Client: The target is a helix-turn-helix domain-containing protein from Hyphomicrobiales, possibly just one domain of it, and the binder is a nanobody.

Target: MSANGSRPVANTVADVLRRVGISRTKFYQEINAGRLKARKIGSKTIVLETDLQAYLDALPPYDGRAE

Starting nanobody: QVQLQESGGGLVQAGGSLRLSCAASERSSRLLSMGWFRQGPGKEREFAAAIRLRSGITYYADSVKGRFTISRDNDKNTVYLQMNSLKPDDTAVYYCAAAERVVTYETATPSNFEYWGQGTQVTVSS

The two are predicted to dock like this:
């Protein structure tokens, strides 16, 4: 038990914006479009890591231009 | 915790090739980007190459573009840096790095990577 075995299974909105590199506006657009699945814990919006990974897997292919 | 282990460094003649490998200690879906940085004598650590693990999109520093190729093996959480046409100026300690975020050309900086290997020396003799 010397290592912390707990990994975050949920992301806050701020976590998603930072990790994906999108604006808050784009985040809610993706939620409203049903492409990104979010959940509530009380008043807080979260994205489960598995749902974030599914979202990333479903993104359209890049058109060959490096970002 | 993610641990990164580099291998493949060494001494090589100018014009030669080396292939570096970096293995993550565990498969972690939280890792979104991996890359290579290098630090030459008396210089600051600088970006060399990065890859987005899911999409495979790659980025290169101008100084290595066309000579270095980063690639990945998603089954093993391993990335490779194929270094061709090596020059003495490529002499550096090469560090593998990994991040829990996607990176772009502008954000491929050391502060955006959470995990670092210990480094492997690459020396290119004339």

Where is the site?

Consultant: It spans two helical stretches and loops toward both ends of the target. All structures here are computed, and each effect on binding is a judgment from a predicted interface, not a measurement. Numbering runs sequentially along each chain, with no antibody scheme. Substituted residues are the binder's, and the partners they touch are the target's.

Client: The starting design has no reliable placement, so Glu106 in CDR3 has no known partners. True or false: E106Y would boost affinity.

Consultant: False; predicted affinity stays about level. The tyrosine design is no easier to place, so we keep the start.

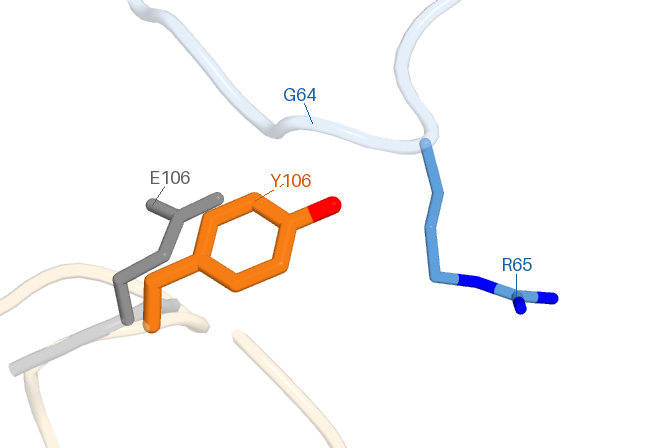
E106Y near target Gly64 and Arg65, with the old binder overlaid on the new pose, the old side chain gray, the new one orange and target residues blue. Throughout, dashed lines are the polar contacts of just the one model drawn; the description keeps to bonds found in a majority of the models.

Client: Ile57 in CDR2 also lacks known partners. Does I57R compromise binding?

Consultant: No, it's a predicted improvement, and becomes the current lead. Arg57 rests against Tyr62 and forms a salt bridge with Glu67. A long, positive side chain probably suits this aromatic, acidic tail of the target.

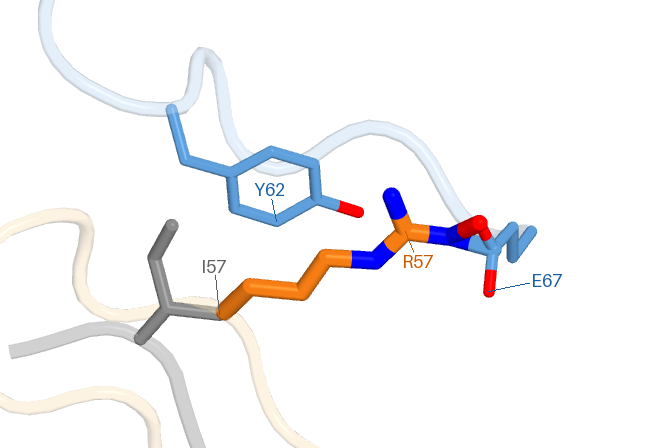
I57R with target Tyr62 and Glu67.

Client: Besides those Arg57 contacts, Val102 in CDR3 touches Val20 and hydrogen-bonds to Arg19, backbone to backbone. Does R57W/V102A impair binding?

Consultant: Yes, predicted binding is impaired, and the placement becomes uncertain. Tryptophan cannot make the salt bridge and alanine offers less hydrophobic surface; either could matter.

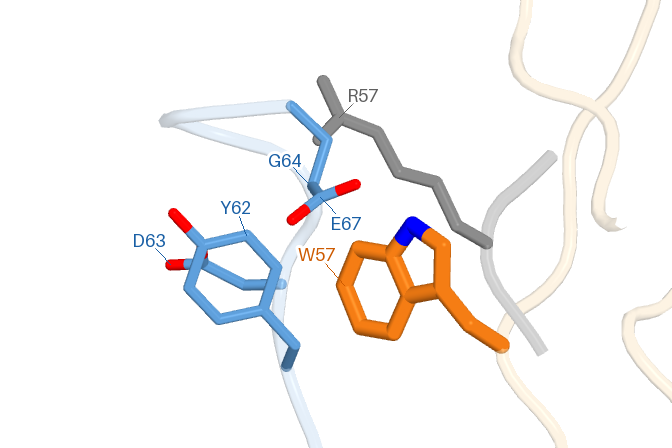
R57W with target Tyr62, Asp63, Gly64 and Glu67.

Client: Leu32 in CDR1 lies against Arg19 and Leu56, and Val102 against Val20. True or false: L32W/V102Y would raise affinity.

Consultant: False; predicted affinity drops sharply, with no dependable pose. Two large rings may overcrowd this patch.

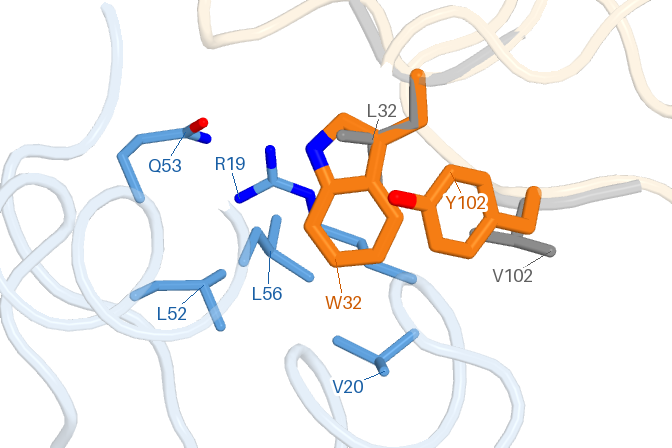
L32W/V102Y overlaid on the earlier pose, near target Arg19, Val20 and Leu56.

Client: Ser29 in CDR1 hydrogen-bonds to Gln53 through its backbone, and Arg101 in CDR3 leans on Arg19. Does S29T/R101D compromise binding?

Consultant: Yes, severely in the prediction, and the pose is unresolved. Aspartate might seem suited to target arginines, but perhaps the length of Arg101 matters more. Threonine could also be responsible.

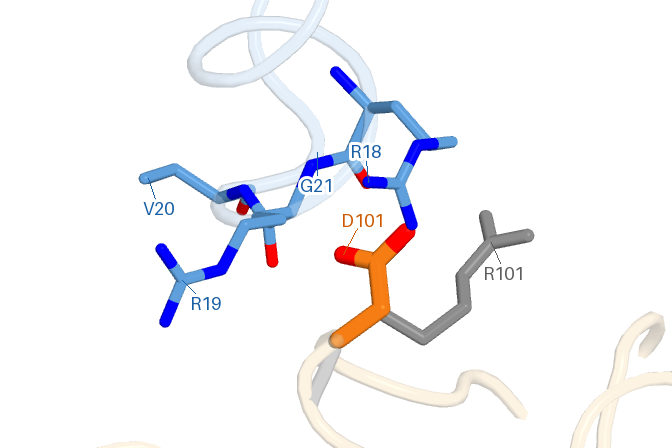
R101D overlaid on the earlier pose, near target Arg18 and Arg19.

Client: Does V102F alone, replacing the valine beside Arg19 and Val20, impair binding?

Consultant: Yes, predicted binding is badly impaired, with no trustworthy placement. The ring is probably too bulky to let the backbones meet, which would fit the tyrosine design too.

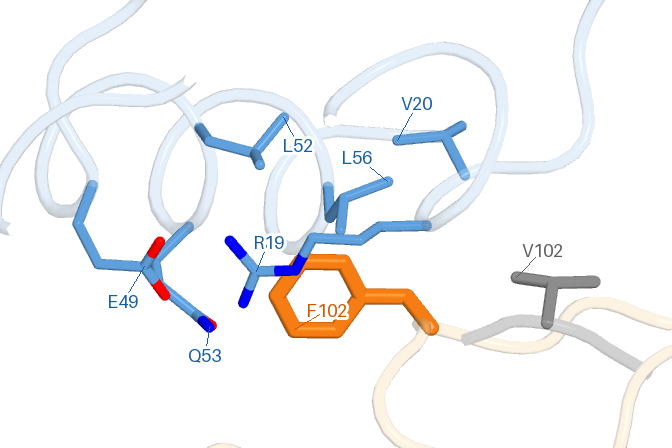
V102F with target Arg19, Val20 and Leu56.

Client: In CDR1, Glu26 grazes Arg7. Arg30 touches Arg7, salt-bridges Glu49 and makes backbone-mediated hydrogen bonds with Pro8 and Arg19, though it sits near the like charges of both arginines. True or false: E26D/R30E would boost affinity.

Consultant: False; predicted affinity falls steeply and the pose is lost. Glutamate at 30 would face Glu49, plausibly outweighing any relief of repulsion, though that substitution isn't isolated.

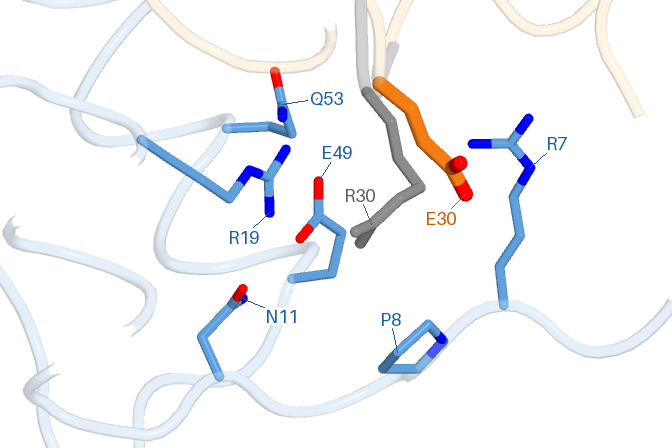
R30E overlaid on the earlier pose, near target Arg7, Pro8, Arg19 and Glu49.

Client: Arg30 holds that network, and Arg101 touches Arg19. Does R30F/R101Y compromise binding relative to the current lead?

Consultant: Yes, heavily by prediction, again without a credible pose. Phenylalanine cannot pair with Glu49, a possible cause, but Tyr101 may contribute.

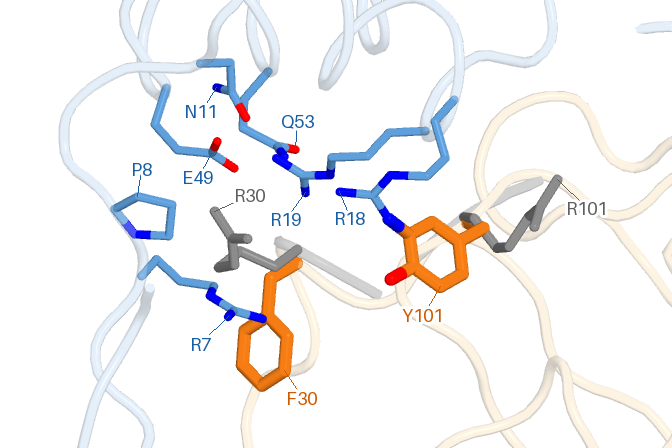
R30F/R101Y with target Arg7, Arg18, Arg19 and Glu49.

Client: Does V102L, at the valine touching Arg19 and Val20, impair binding?

Consultant: No, it improves predicted binding and becomes the current lead. Leu102 keeps the backbone bond to Arg19. Binder Arg101 gains contact with Arg18, while binder Leu32 leaves Arg19. Leucine may adjust the loop's seating without an aromatic's bulk.

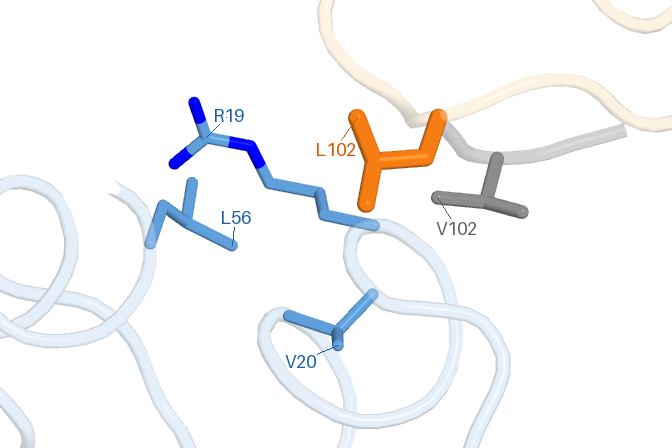
V102L with target Arg19, Val20 and Leu56.

Client: Ser29 has its backbone bond to Gln53, and Ser55 in CDR2 has no steady partner. True or false: S29R/S55D would increase affinity.

Consultant: True, predicted affinity goes up, making this the current lead. Arg29 keeps the bond, lies along Gln53 and salt-bridges target Asp57, while Asp55 just brushes Tyr62. The new charge pair may help, but the credit can't be divided.

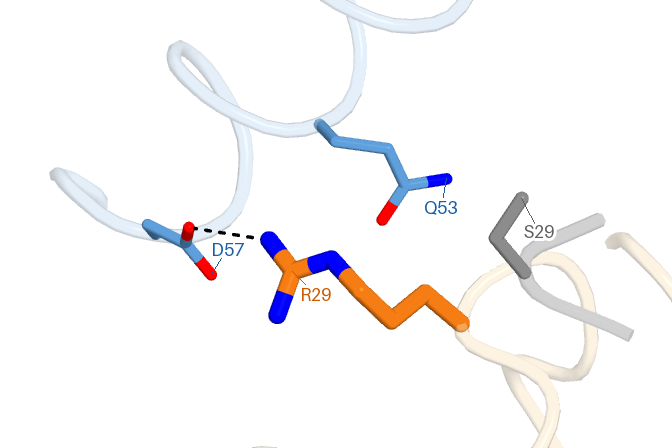
S29R with target Gln53 and Asp57.

Client: Leu32 now touches Leu56, Arg57 touches Tyr62, and Tyr115 in CDR3 skims Arg7. Does L32R/R57I/Y115V compromise binding?

Consultant: Yes, the predicted loss is large and no pose is convincing. The design puts a charge beside hydrophobic Leu56 and undoes the helpful I57R; either might be costly.

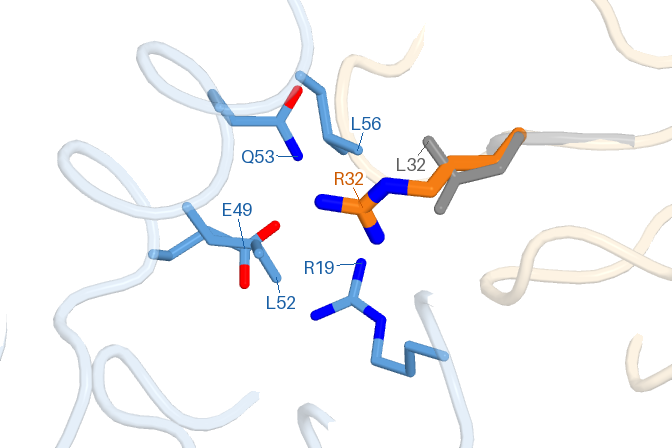
L32R overlaid on the earlier pose, near target Arg19, Leu52 and Leu56.

Client: In the current lead, Leu102 bonds to the Arg19 backbone and contacts Val20. Does L102V impair binding?

Consultant: Yes, predicted binding is impaired. The pose shifts, yet valine keeps the same partners, so the contacts don't explain leucine's advantage here.

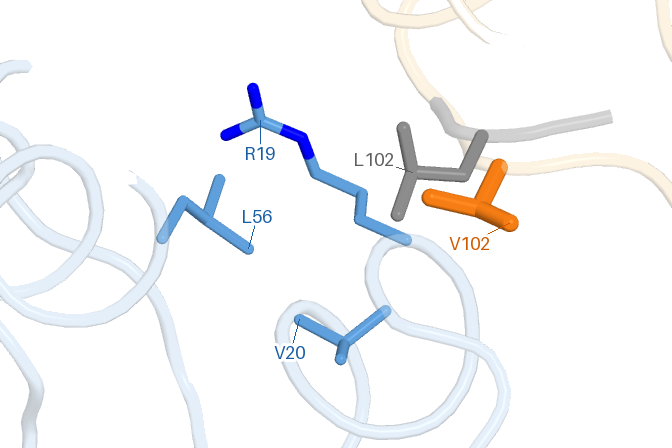
L102V with target Arg19, Val20 and Leu56.

Client: Glu100 in CDR3 salt-bridges Arg7, and its backbone hydrogen-bonds to Arg19. True or false: E100L would boost affinity.

Consultant: False; predicted affinity drops greatly, leaving no reliable placement. This arginine-rich patch probably wants an acidic neighbor.

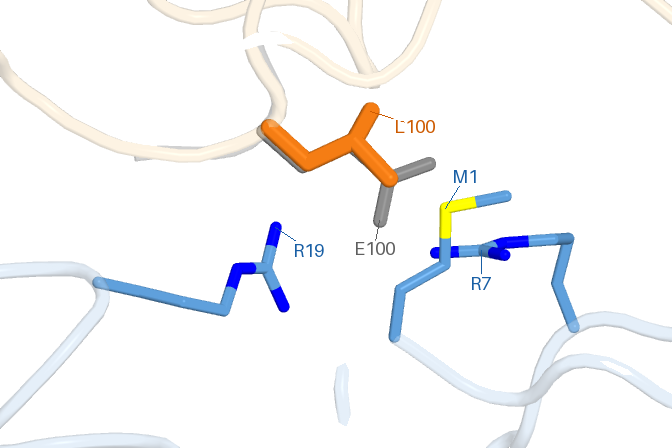
E100L overlaid on the earlier pose, near target Arg7 and Arg19.

Client: Arg54 in CDR2 hydrogen-bonds to Gln53, touches Leu56 and salt-bridges target Asp57. Asp55 brushes Tyr62, and Glu100 pairs with Arg7. Does R54S/D55L/E100I compromise binding?

Consultant: Yes, greatly in the prediction, and the pose shifts. Ser54 hydrogen-bonds to Asp57 and the Leu56 backbone, Leu55 meets Leu59, and Ile100 keeps its backbone bond to Arg19. The salt bridges from 54 and 100 vanish, though binder Lys76 gains one with Asp57. Given E100L, losing the glutamate is a likely contributor.

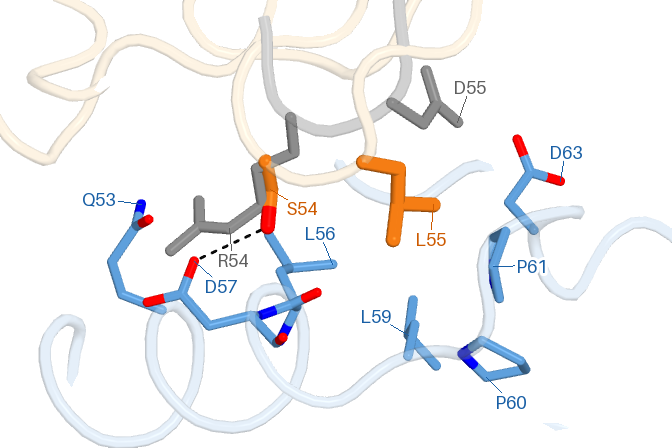
R54S/D55L with target Gln53, Leu56, Asp57 and Leu59.

Client: Leu32 touches Leu56; Arg54 engages Gln53, Leu56 and Asp57; Leu102 meets Arg19 and Val20. Does L32M/R54Y/L102V impair binding?

Consultant: No, it improves predicted binding and becomes the current lead. In a shifted pose, Tyr54 lies against Val20, Leu56 and Leu59 and hydrogen-bonds to the Val20 backbone. Met32 reaches Arg19 and Leu56, and Val102 retains its partners. Binder Asp55 gains Pro61 and a backbone bond with Tyr62, while binder Arg101 loses some contacts. Since L102V alone was unfavorable, better hydrophobic coverage from 32, 54 or both probably drives the gain.

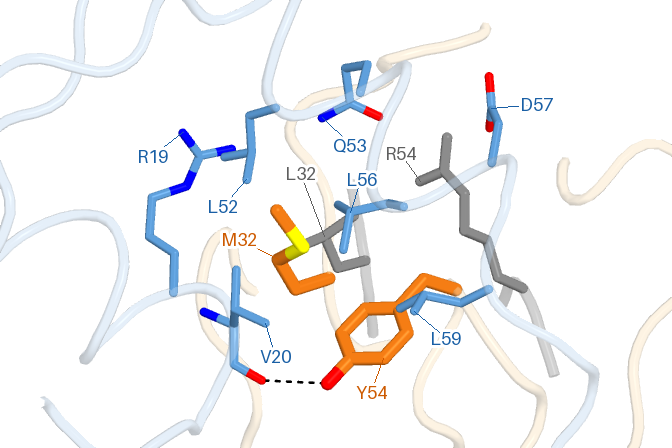
L32M/R54Y with target Arg19, Val20, Leu56 and Leu59.

Client: Binder Arg57 now touches only Tyr62. True or false: R57D would raise affinity.

Consultant: False; predicted affinity goes down. Aspartate still touches Tyr62, so contacts alone don't explain it. The target's acidic tail may prefer a positive neighbor even without a steady salt bridge.

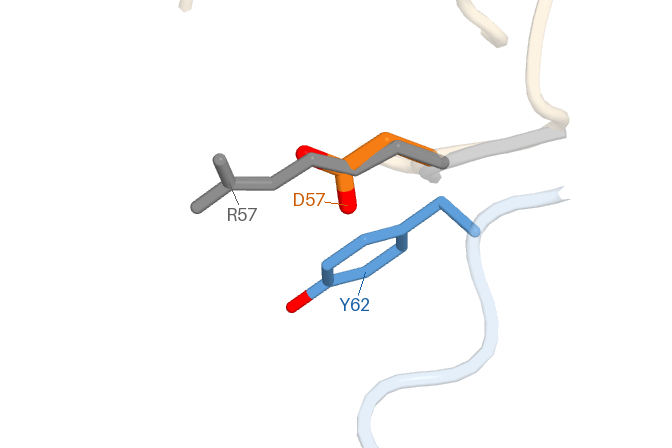
R57D with target Tyr62.

Client: Arg29 lies along Gln53, and Asp55 against Pro61 and Tyr62. Does R29S/D55S compromise binding?

Consultant: Yes, by a wide predicted margin. Ser29 still engages Gln53, even adding a hydrogen bond, but Ser55 keeps only the backbone bond with Tyr62. Binder Tyr54 loses Val20 and binder Arg101 loses Arg18, although binder Arg30 gains packing. The original substitutions may help seat neighboring residues.

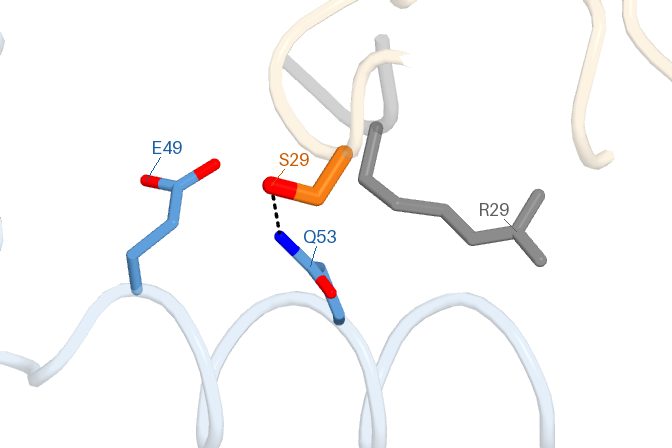
R29S with target Glu49 and Gln53.

Client: Arg29 contacts Gln53, and Arg57 contacts Tyr62. Does R29S/R57I impair binding?

Consultant: Yes, predicted binding is strongly impaired. Both replacements keep those partners, but the pose shifts, and the binder's Asp55 and Arg101 lose Pro61 and Arg18 respectively. Removing positive charge near the target's acidic residues may be the cause.

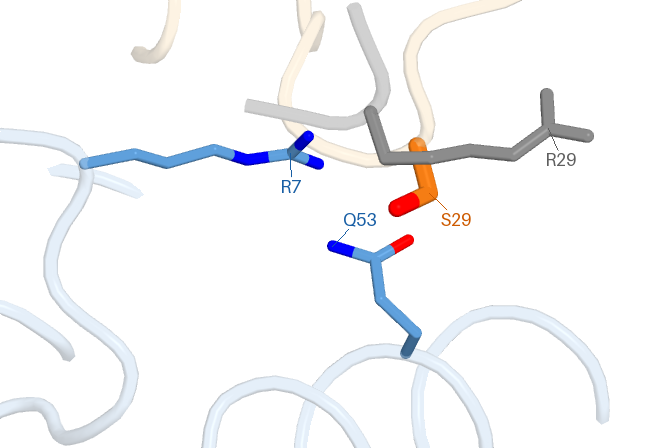
R29S with target Arg7 and Gln53.

Client: Glu100 now shows only its backbone bond to Arg19. True or false: E100D would boost affinity.

Consultant: False; predicted affinity declines. The bond and charge both remain, so the contacts give no explanation. Glutamate's extra reach toward the target's arginines may matter.

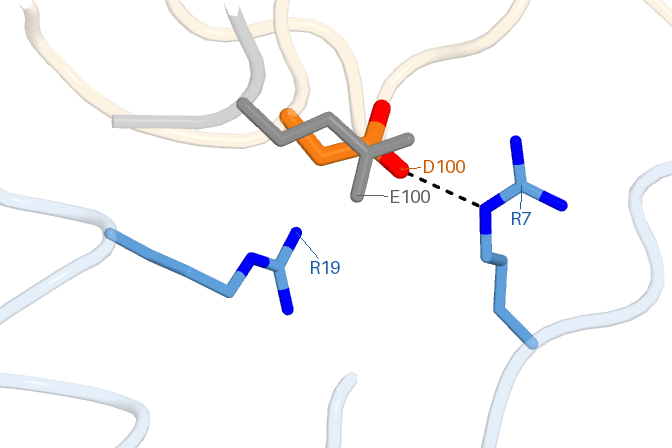
E100D with target Arg7 and Arg19.

Client: Which design comes out best, and what does this target want?

Consultant: The best carries S29R/L32M/R54Y/S55D/I57R, with valine restored at 102. It is predicted to bind far better than the start, though confidence in its interface is only moderate.

Final design: QVQLQESGGGLVQAGGSLRLSCAASERSRRLMSMGWFRQGPGKEREFAAAIRLYDGRTYYADSVKGRFTISRDNDKNTVYLQMNSLKPDDTAVYYCAAAERVVTYETATPSNFEYWGQGTQVTVSS

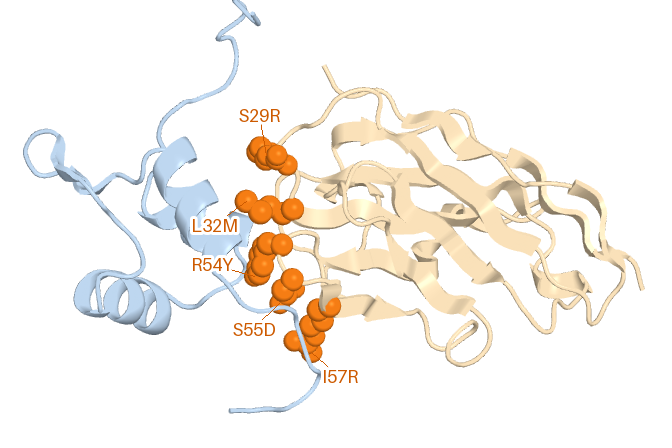
The final complex, target pale blue and binder pale orange, with side chains that differ from the start as orange spheres.

Consultant: The predictions favor covering the target's Val20, Leu56 and Leu59 with Met32, Tyr54 and a modest aliphatic residue at 102, whose backbone pairs with Arg19. Around that patch, they favor Arg30 against Glu49, Arg29 along Gln53, Arg101 against Arg18, Glu100 near the target's arginines, and Asp55 and Arg57 beside Tyr62. Single substitutions support the choices at 57, 100 and 102; the rest come from combinations. The predictions argue against an aromatic at 102, a hydrophobic or shorter residue at 100 and an acid at 57, and, less certainly, against bulk or charge at 32 and replacing the arginines at 29, 30 or 101.